# Mutational analysis of a minibinder against an Actinomycetes histidine phosphatase family protein

The target was a histidine phosphatase family protein from Actinomycetes.

Target sequence: MAPTTELVIARHGEAACNVAGIVGGEHGCTGLTDRGHEQVTQLAVRLAAEHAARPFSAFYSTPRLRVVQTAEIIKRALHLPSTIEPDLRGPDHGDADGRPWADVKTAFQGPPQHAPDRPYANGSETWNQYLDRATRALQEWA

Starting minibinder: MRARRLFEILEALSAYPPDRSVIFILDVPNPEEARKALQEVLGDGFEVTYDPEKDWLVVRRRRP

Folding the sequences together gives this model.
Amino acid sequence: MAPTTELVIARHGEAACNVAGIVGGEHGCTGLTDRGHEQVTQLAVRLAAEHAARPFSAFYSTPRLRVVQTAEIIKRALHLPSTIEPDLRGPDHGDADGRPWADVKTAFQGPPQHAPDRPYANGSETWNQYLDRATRALQEWA
Amino acid sequence: MRARRLFEILEALSAYPPDRSVIFILDVPNPEEARKALQEVLGDGFEVTYDPEKDWLVVRRRRP
């Protein structure tokens, strides 16, 4: 089988804001739950087995606390340094940060993805602005 | 629309040298919805799978 680039995309562990239904921006995210830590510990074991069989050449994460905590566990298990790429972070939520998602969605008449060219809160990125930022960051890597 | 922009991100990553395996830790609320969206955007030139034992998505280019 010929060699090829392979992306492994894993999710962060369960976060407190996810359980509470809170917009998890810089203020709303208070990190992983105990269950989230356990999930990531198990994920790290699986990634370490893959790394031993076919070593990963790079490891990227983002600066949000739930992702930082996830990445630290994985970094230790793999002995592979992580690169934090700020421009791949989730949307800037503006005034929605720390508020119940239910309230934000009611005011916006749906989730952010439903009207991706409008800010869903004062000071928020639009969904498309977030995607454009992340795309540009990856292009700078190439 | 989201899926289209994610495709652009993955194409930029494909400019990396061959034989690279890269880990991303991202927000992926629903793995099967993410798998379907990525597969649709990338088309049949890529294979997007979800590994339920390992709980991660794998994106690979078909036909080296």
């Amino acid at each position: 089988m010929a060699p090829t680039t392979e992306l492994v995309i894993a999710r962060h562990g369960e976060a407190a804001c996810n359980v509470a239904g809170i917009v998890g921006g810089e203020h709303g995210c208070t990190g992983l739950t105990d269950r989230g830590h356990e999930q990531v510990t198990q994920l790290a074991v699986r990634l370490a087995a893959e790394h031993a069989a076919r070593p990963f050449s790079a490891f990227y994460s983002t600066p949000r606390l739930r992702v930082v905590q996830t990445a630290e566990i994985i970094k230790r298990a793999l002995h592979l340094p992580s690169t934090i790429e700020p421009d791949l972070r989730g949307p800037d939520h503006g005034d929605a940060d720390g508020r119940p998602w239910a309230d934000v969605k009611t005011a916006f008449q749906g989730p952010p993805q439903h009207a991706p060219d409008r800010p869903y809160a004062n000071g928020s990125e639009t969904w498309n602005q977030y995607l454009d930022r992340a795309t540009r960051a990856l292009q700078e890597w190439a | 629309m989201r899926a289209r922009r994610l495709f652009e991100i993955l194409e930029a990553l494909s400019a990396y040298p061959p034989d690279r395996s890269v880990i991303f830790i991202l927000d992926v609320p629903n793995p099967e919805e993410a798998r379907k969206a990525l597969q649709e955007v990338l088309g049949d030139g890529f294979e997007v799978t979800y590994d339920p034992e390992k709980d991660w998505l794998v994106v690979r280019r078909r036909r080296p």

All structures and effects on binding were computed from models of the complex, and none was measured.

## 1. Position 54

The first mutant changed binder lysine 54 to arginine. This loop lysine lay against target Arg46, hydrogen-bonded to it through the backbone and formed a salt bridge with target Glu50.

Predicted binding was essentially unchanged, and the starting design was kept. Arginine preserved the hydrogen bond and salt bridge, suggesting that either positive side chain could pair with Glu50.

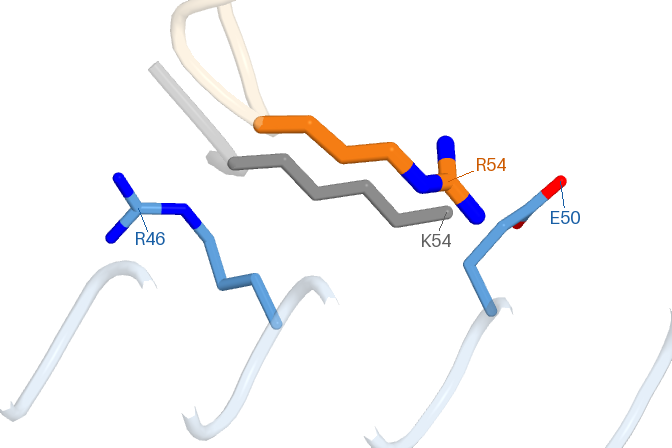
Binder lysine 54 to arginine, with the old side chain in gray, the new one in orange and target Arg46 and Glu50 in blue. Throughout, dashed lines are the polar contacts of just the one model drawn; the text goes by what most predictions agree on, which may be fewer bonds.

## 2. Positions 5 and 53

Binder arginine 5 to alanine, in the first helix, was combined with glutamate 53 to proline, in a loop. The original residues only grazed target Thr135 and Arg46, respectively.

This mutant underperformed in silico. Ala5 made no lasting contact and Pro53 still grazed Arg46, but the pose shifted and binder Ile25 lost target Ala10. Neither mutation could be blamed individually.

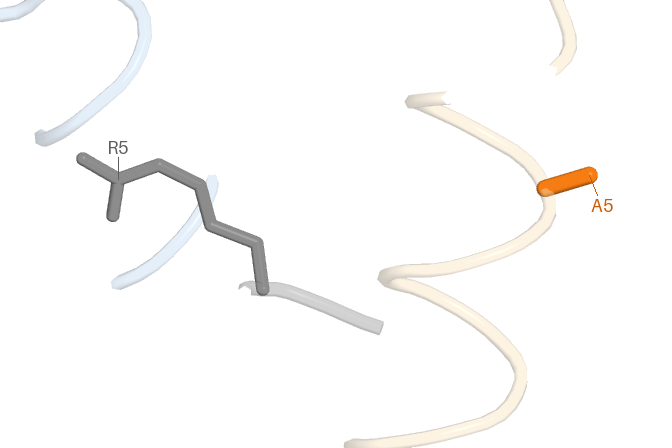
Binder arginine 5 to alanine, with the old binder overlaid on the new pose.

## 3. Position 13

Next came binder leucine 13 to asparagine, in the first helix. The leucine only brushed target Thr5, Leu7 and Leu138.

The mutant was more likely to bind, by the model, and became the best design so far. Asn13 had no stable contact itself, but binder Val41, Leu42 and Phe46 gained contacts with target Gln139 and Ala142. The benefit was probably indirect, perhaps from the binder settling differently against the target's C-terminal end.

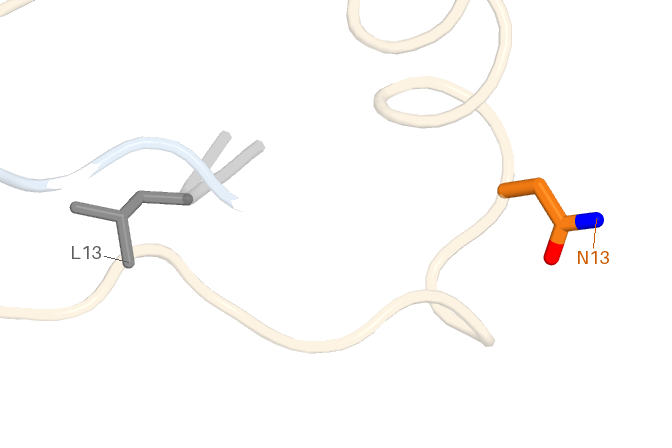
Binder leucine 13 to asparagine, with the old binder overlaid on the new pose.

## 4. Positions 28 and 46

This mutant paired binder valine 28 to isoleucine with phenylalanine 46 to tyrosine. The loop valine rested on target Arg11, and the phenylalanine, in the second strand, on target Ala142.

The calculation disfavored the pair. Ile28 additionally reached target Ile9, whereas Tyr46 lost its contact and binder Val41 lost a hydrogen bond to target Gln139. These losses may have outweighed the added packing.

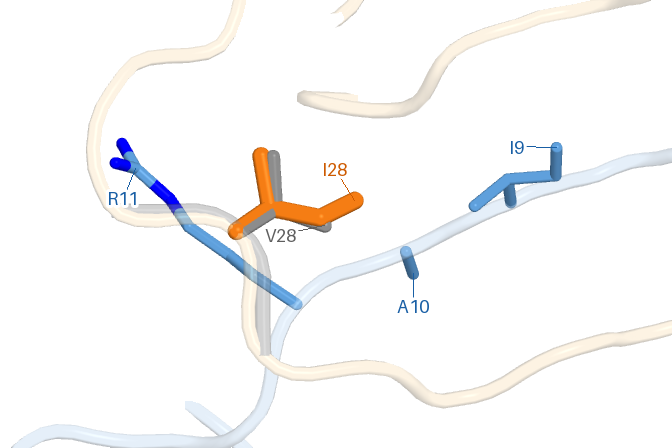
Binder valine 28 to isoleucine, with target Ile9, Ala10 and Arg11.

## 5. Positions 24 and 38

Binder phenylalanine 24 to glycine accompanied leucine 38 to tryptophan. From the first strand, the phenylalanine packed against target Leu7, Tyr60, Leu88 and Trp141, while the leucine, in the second helix, skimmed target Ile9 and Leu138.

Predicted binding was weaker. Gly24 kept the backbone hydrogen bonds to target Val8 and Ala10 but lost all side-chain packing. Trp38 settled against Ile9 and Leu138, apparently without compensating for the missing ring.

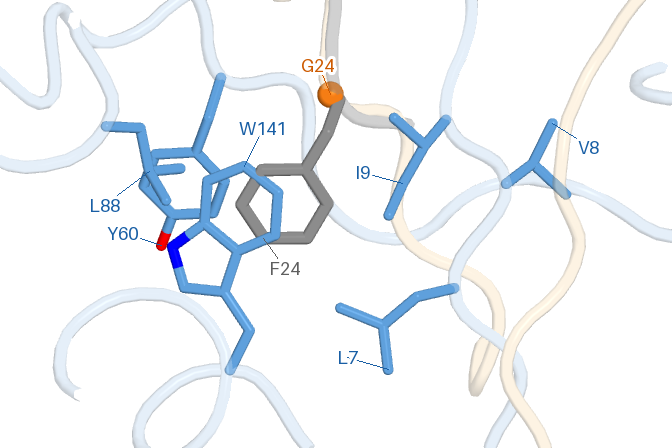
Binder phenylalanine 24 to glycine, with target Leu7, Tyr60, Leu88 and Trp141.

## 6. Positions 21 and 23

The binder's first strand received serine 21 to lysine and isoleucine 23 to leucine. The serine hydrogen-bonded to target Glu6, Arg54 and Ser57 and touched Phe56. The isoleucine lay against target Phe56 and Phe59.

Expected to be a stronger binder, this mutant became the best design so far, carrying both mutations forward with Asn13. Lys21 formed a salt bridge with target Glu50 and packed along Glu6, Val8, Arg54 and Phe56, despite the nearby positive charge of Arg54. Leu23 added target Val8 and Leu47. Charge pairing and fuller hydrophobic packing could both have contributed.

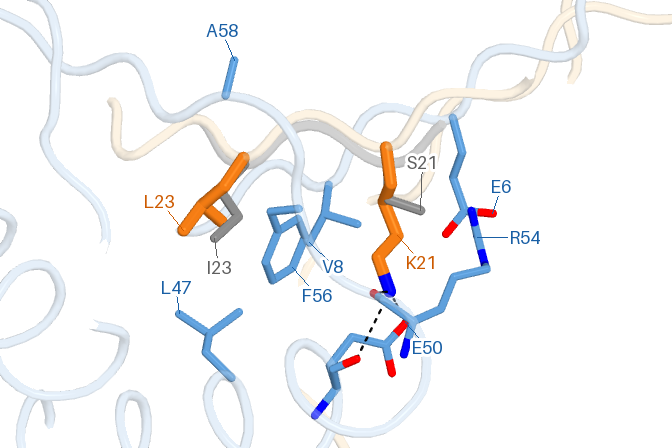
Binder serine 21 to lysine and isoleucine 23 to leucine, with target Val8, Leu47, Glu50, Arg54 and Phe56.

## 7. Position 23

Binder leucine 23 to isoleucine restored the original residue while retaining Lys21. The leucine contacted target Val8, Leu47, Phe56 and Phe59.

The reversion was less likely to bind, by the model. Isoleucine held only the phenylalanines, and binder Lys21 also lost target Val8. Because the two side chains are isomers, shape probably mattered: leucine branches farther from the backbone and seemed to fill this pocket better.

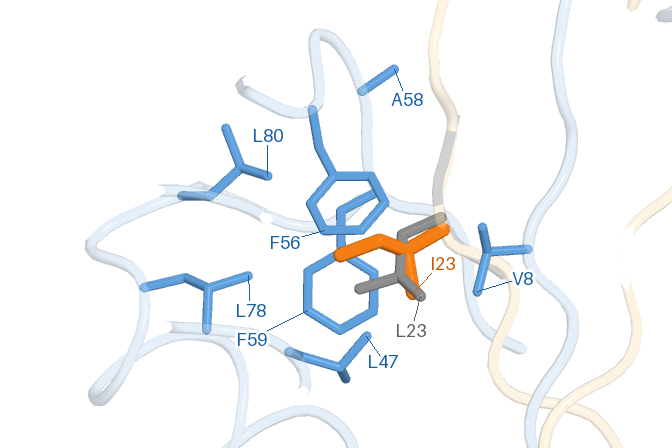
Binder leucine 23 to isoleucine, with target Val8, Leu47, Phe56 and Phe59.

## 8. Positions 24 and 56

Binder phenylalanine 24 to tryptophan was tested with tryptophan 56 to glutamine. The phenylalanine now touched target Leu7, Ile9, Tyr60, Leu88 and Leu138. The tryptophan, in the third strand, covered target Val8, Ala10, Leu43, Arg46, Leu47 and Glu50.

Predicted binding was far weaker. Trp24 traded Leu7 for target Glu85 and Trp141, while Gln56 offered only packing on Val8 and a hydrogen bond to Arg46. Losing the broad ring at position 56 was a plausible cause, although crowding at position 24 could not be excluded.

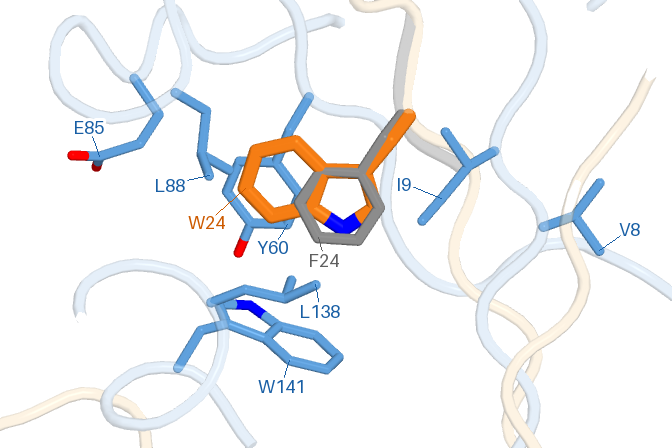
Binder phenylalanine 24 to tryptophan, with target Ile9, Tyr60, Glu85, Leu88, Leu138 and Trp141.

## 9. Position 22

In the binder's first strand, valine 22 to isoleucine was tried alone. The valine packed against target Ala58 and Tyr60 and paired through its backbone with Glu6 and Val8.

The calculation showed no clear preference, so valine stayed. Isoleucine also reached target Thr5, Leu7 and Trp141, showing that additional contacts need not improve a prediction.

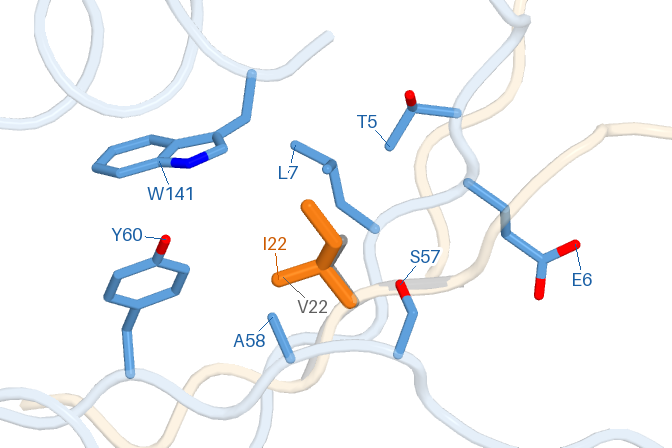
Binder valine 22 to isoleucine, with target Thr5, Leu7, Ala58, Tyr60 and Trp141.

## 10. Positions 22 and 57

Binder valine 22 to isoleucine, beside target Ala58 and Tyr60, was then joined by leucine 57 to isoleucine. This third-strand leucine shared backbone hydrogen bonding with target Ile9.

The mutant performed about equally in silico and was not adopted. Ile22 added target Leu7, and Ile57 preserved the backbone pairing, as might be expected of a residue well suited to strands.

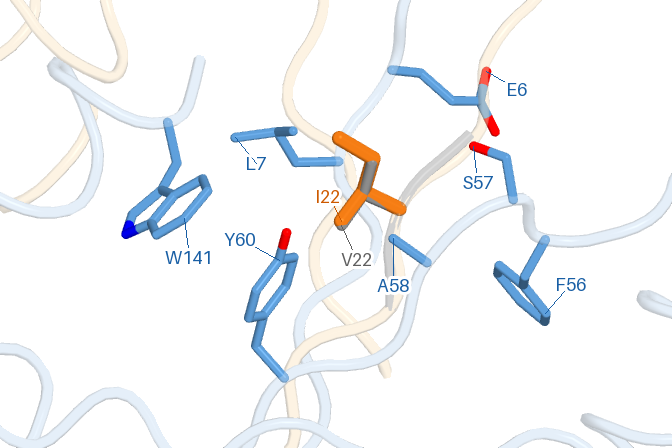
Binder valine 22 to isoleucine, with target Leu7, Ala58 and Tyr60.

## 11. Position 16

Binder tyrosine 16 to lysine altered a loop residue with no persistent target contact.

Predicted binding hardly moved, and tyrosine was retained. Lysine also stayed clear of the target, which probably explained the tolerance.

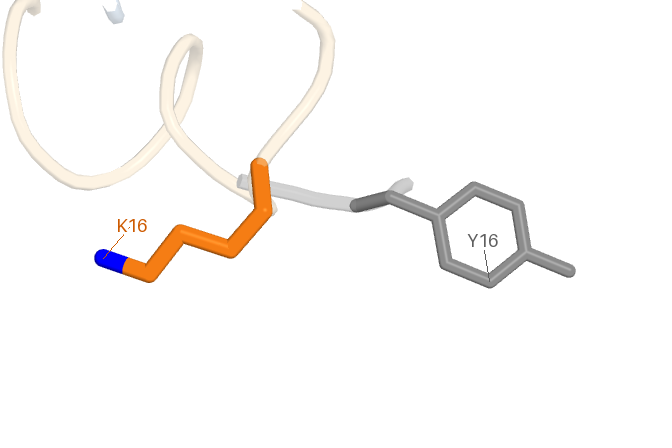
Binder tyrosine 16 to lysine, with the old binder overlaid on the new pose.

## 12. Positions 20 and 22

This mutant combined binder arginine 20 to lysine with valine 22 to isoleucine. The arginine's backbone paired with target Thr4 and Glu6, and the valine rested on target Ala58 and Tyr60.

By the model, it was about as likely to bind as the best design so far, which was kept. Lys20 maintained the pairing, which involved only main-chain atoms, and Ile22 again reached target Leu7.

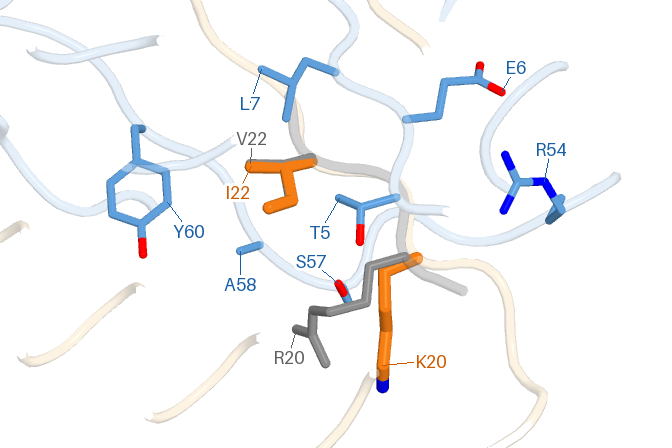
Binder arginine 20 to lysine and valine 22 to isoleucine, with target Glu6, Leu7, Ala58 and Tyr60.

## 13. Positions 9 and 22

Binder isoleucine 9 to proline was made with valine 22 to proline. The first-helix isoleucine no longer had a stable target contact, whereas the valine packed on target Ala58 and Tyr60 and hydrogen-bonded to the backbone of Glu6 and Val8.

The calculation was largely indifferent, and neither proline was kept. Pro9 made no steady contact. Pro22, lacking an amide hydrogen, lost the bond to Glu6 but kept that to Val8 and packed against target Leu7 and Tyr60. Proline usually disrupts helices and strands, and the contacts did not fully explain this tolerance.

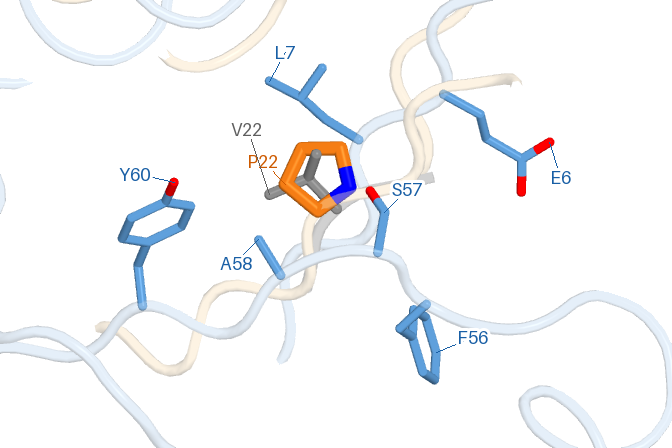
Binder valine 22 to proline, with target Glu6, Leu7, Ala58 and Tyr60.

## 14. Positions 23 and 54

Binder leucine 23 to valine was paired with lysine 54 to aspartate. The leucine sat among target Val8, Leu47, Phe56 and Phe59, and the lysine's remaining contact was a backbone hydrogen bond to target Arg46.

The mutant was expected to be a much weaker binder. Val23 lost Val8, as isoleucine had. Asp54 gained a salt bridge with Arg46 but may have brought negative charge near target Glu50. Poorer pocket filling and charge reversal could not be separated as causes.

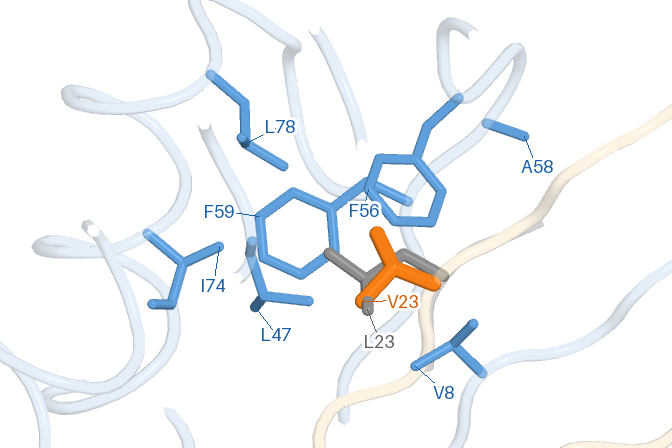
Binder leucine 23 to valine, with target Val8, Leu47, Phe56 and Phe59.

## 15. Positions 53 and 57

Binder glutamate 53 to tyrosine was combined with leucine 57 to lysine. The glutamate lightly touched target Arg46, and the leucine's backbone paired with target Ile9.

This mutant underperformed badly in silico. Tyr53 made no lasting contact, Lys57 lost the pairing, and binder Asp19 lost its hydrogen bonds to target Thr4. Since isoleucine had been tolerated at position 57, a charge beside hydrophobic Ile9 may have disturbed the strand, though Tyr53 could also have contributed.

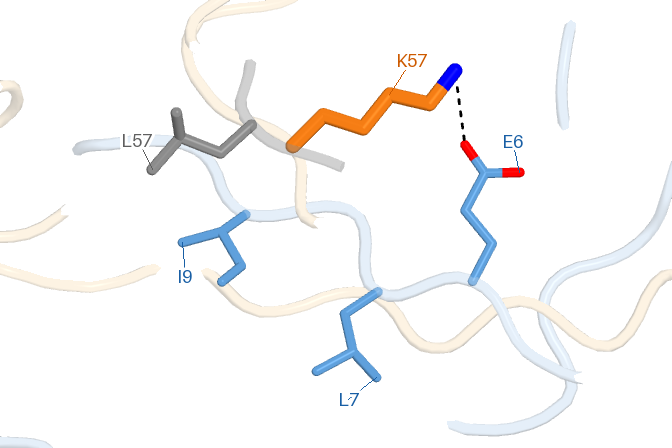
Binder leucine 57 to lysine, with target Glu6, Leu7 and Ile9.

## 16. Position 56

Binder tryptophan 56 to tyrosine replaced the ring spanning target Val8, Ala10, Leu43, Arg46, Leu47 and Glu50.

Predicted binding weakened, and tryptophan was retained. Tyrosine kept Val8, Ala10 and Leu47 and hydrogen-bonded to Glu50, but no longer packed against Leu43 or Arg46. As with glutamine, a new hydrogen bond apparently could not replace the larger ring's coverage.

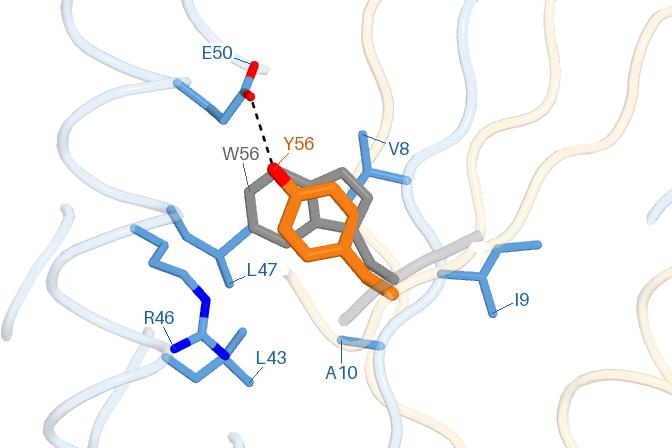
Binder tryptophan 56 to tyrosine, with target Val8, Ala10, Leu43, Arg46, Leu47 and Glu50.

## The final design and the target's preferences

The best design overall was the sixth mutant, carrying leucine 13 to asparagine, serine 21 to lysine and isoleucine 23 to leucine. Its interface was modelled with confidence, and its predicted binding was far stronger than that of the starting design.

Final sequence: MRARRLFEILEANSAYPPDRKVLFILDVPNPEEARKALQEVLGDGFEVTYDPEKDWLVVRRRRP

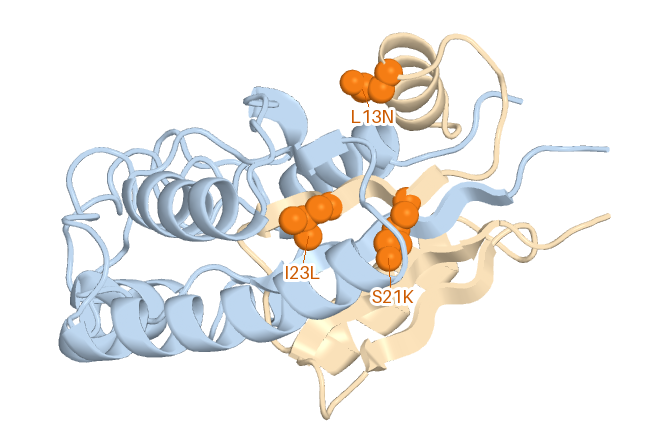
The final complex, with the target in pale blue, the binder in pale orange and the side chains that differ from the start as orange spheres.

The predictions favored a binder that completed the target's sheet. Binder residues 20 to 26 paired with the backbone of target residues 4 to 12 and 57 to 60, while binder Leu57 and Val59 paired with target Ile9 and Leu7.

The clearest side-chain preferences were for leucine at binder position 23, reaching target Val8 and Leu47, and tryptophan at 56, extending to target Leu43 and Arg46. Asparagine was favored over leucine at 13, apparently indirectly. Lys21 near target Glu50, Phe24 against target Tyr60 and Leu88, and a hydrophobic residue at 57 also appeared suitable, but were never tested alone. Binder positions 16, 20 and 22 tolerated change without benefit.

The calculations argued against side chains that branch close to the backbone at binder position 23 and against smaller ones at 56. With less certainty, since each came with another mutation, they also disfavored glycine or tryptophan at 24, aspartate at 54 and lysine at 57.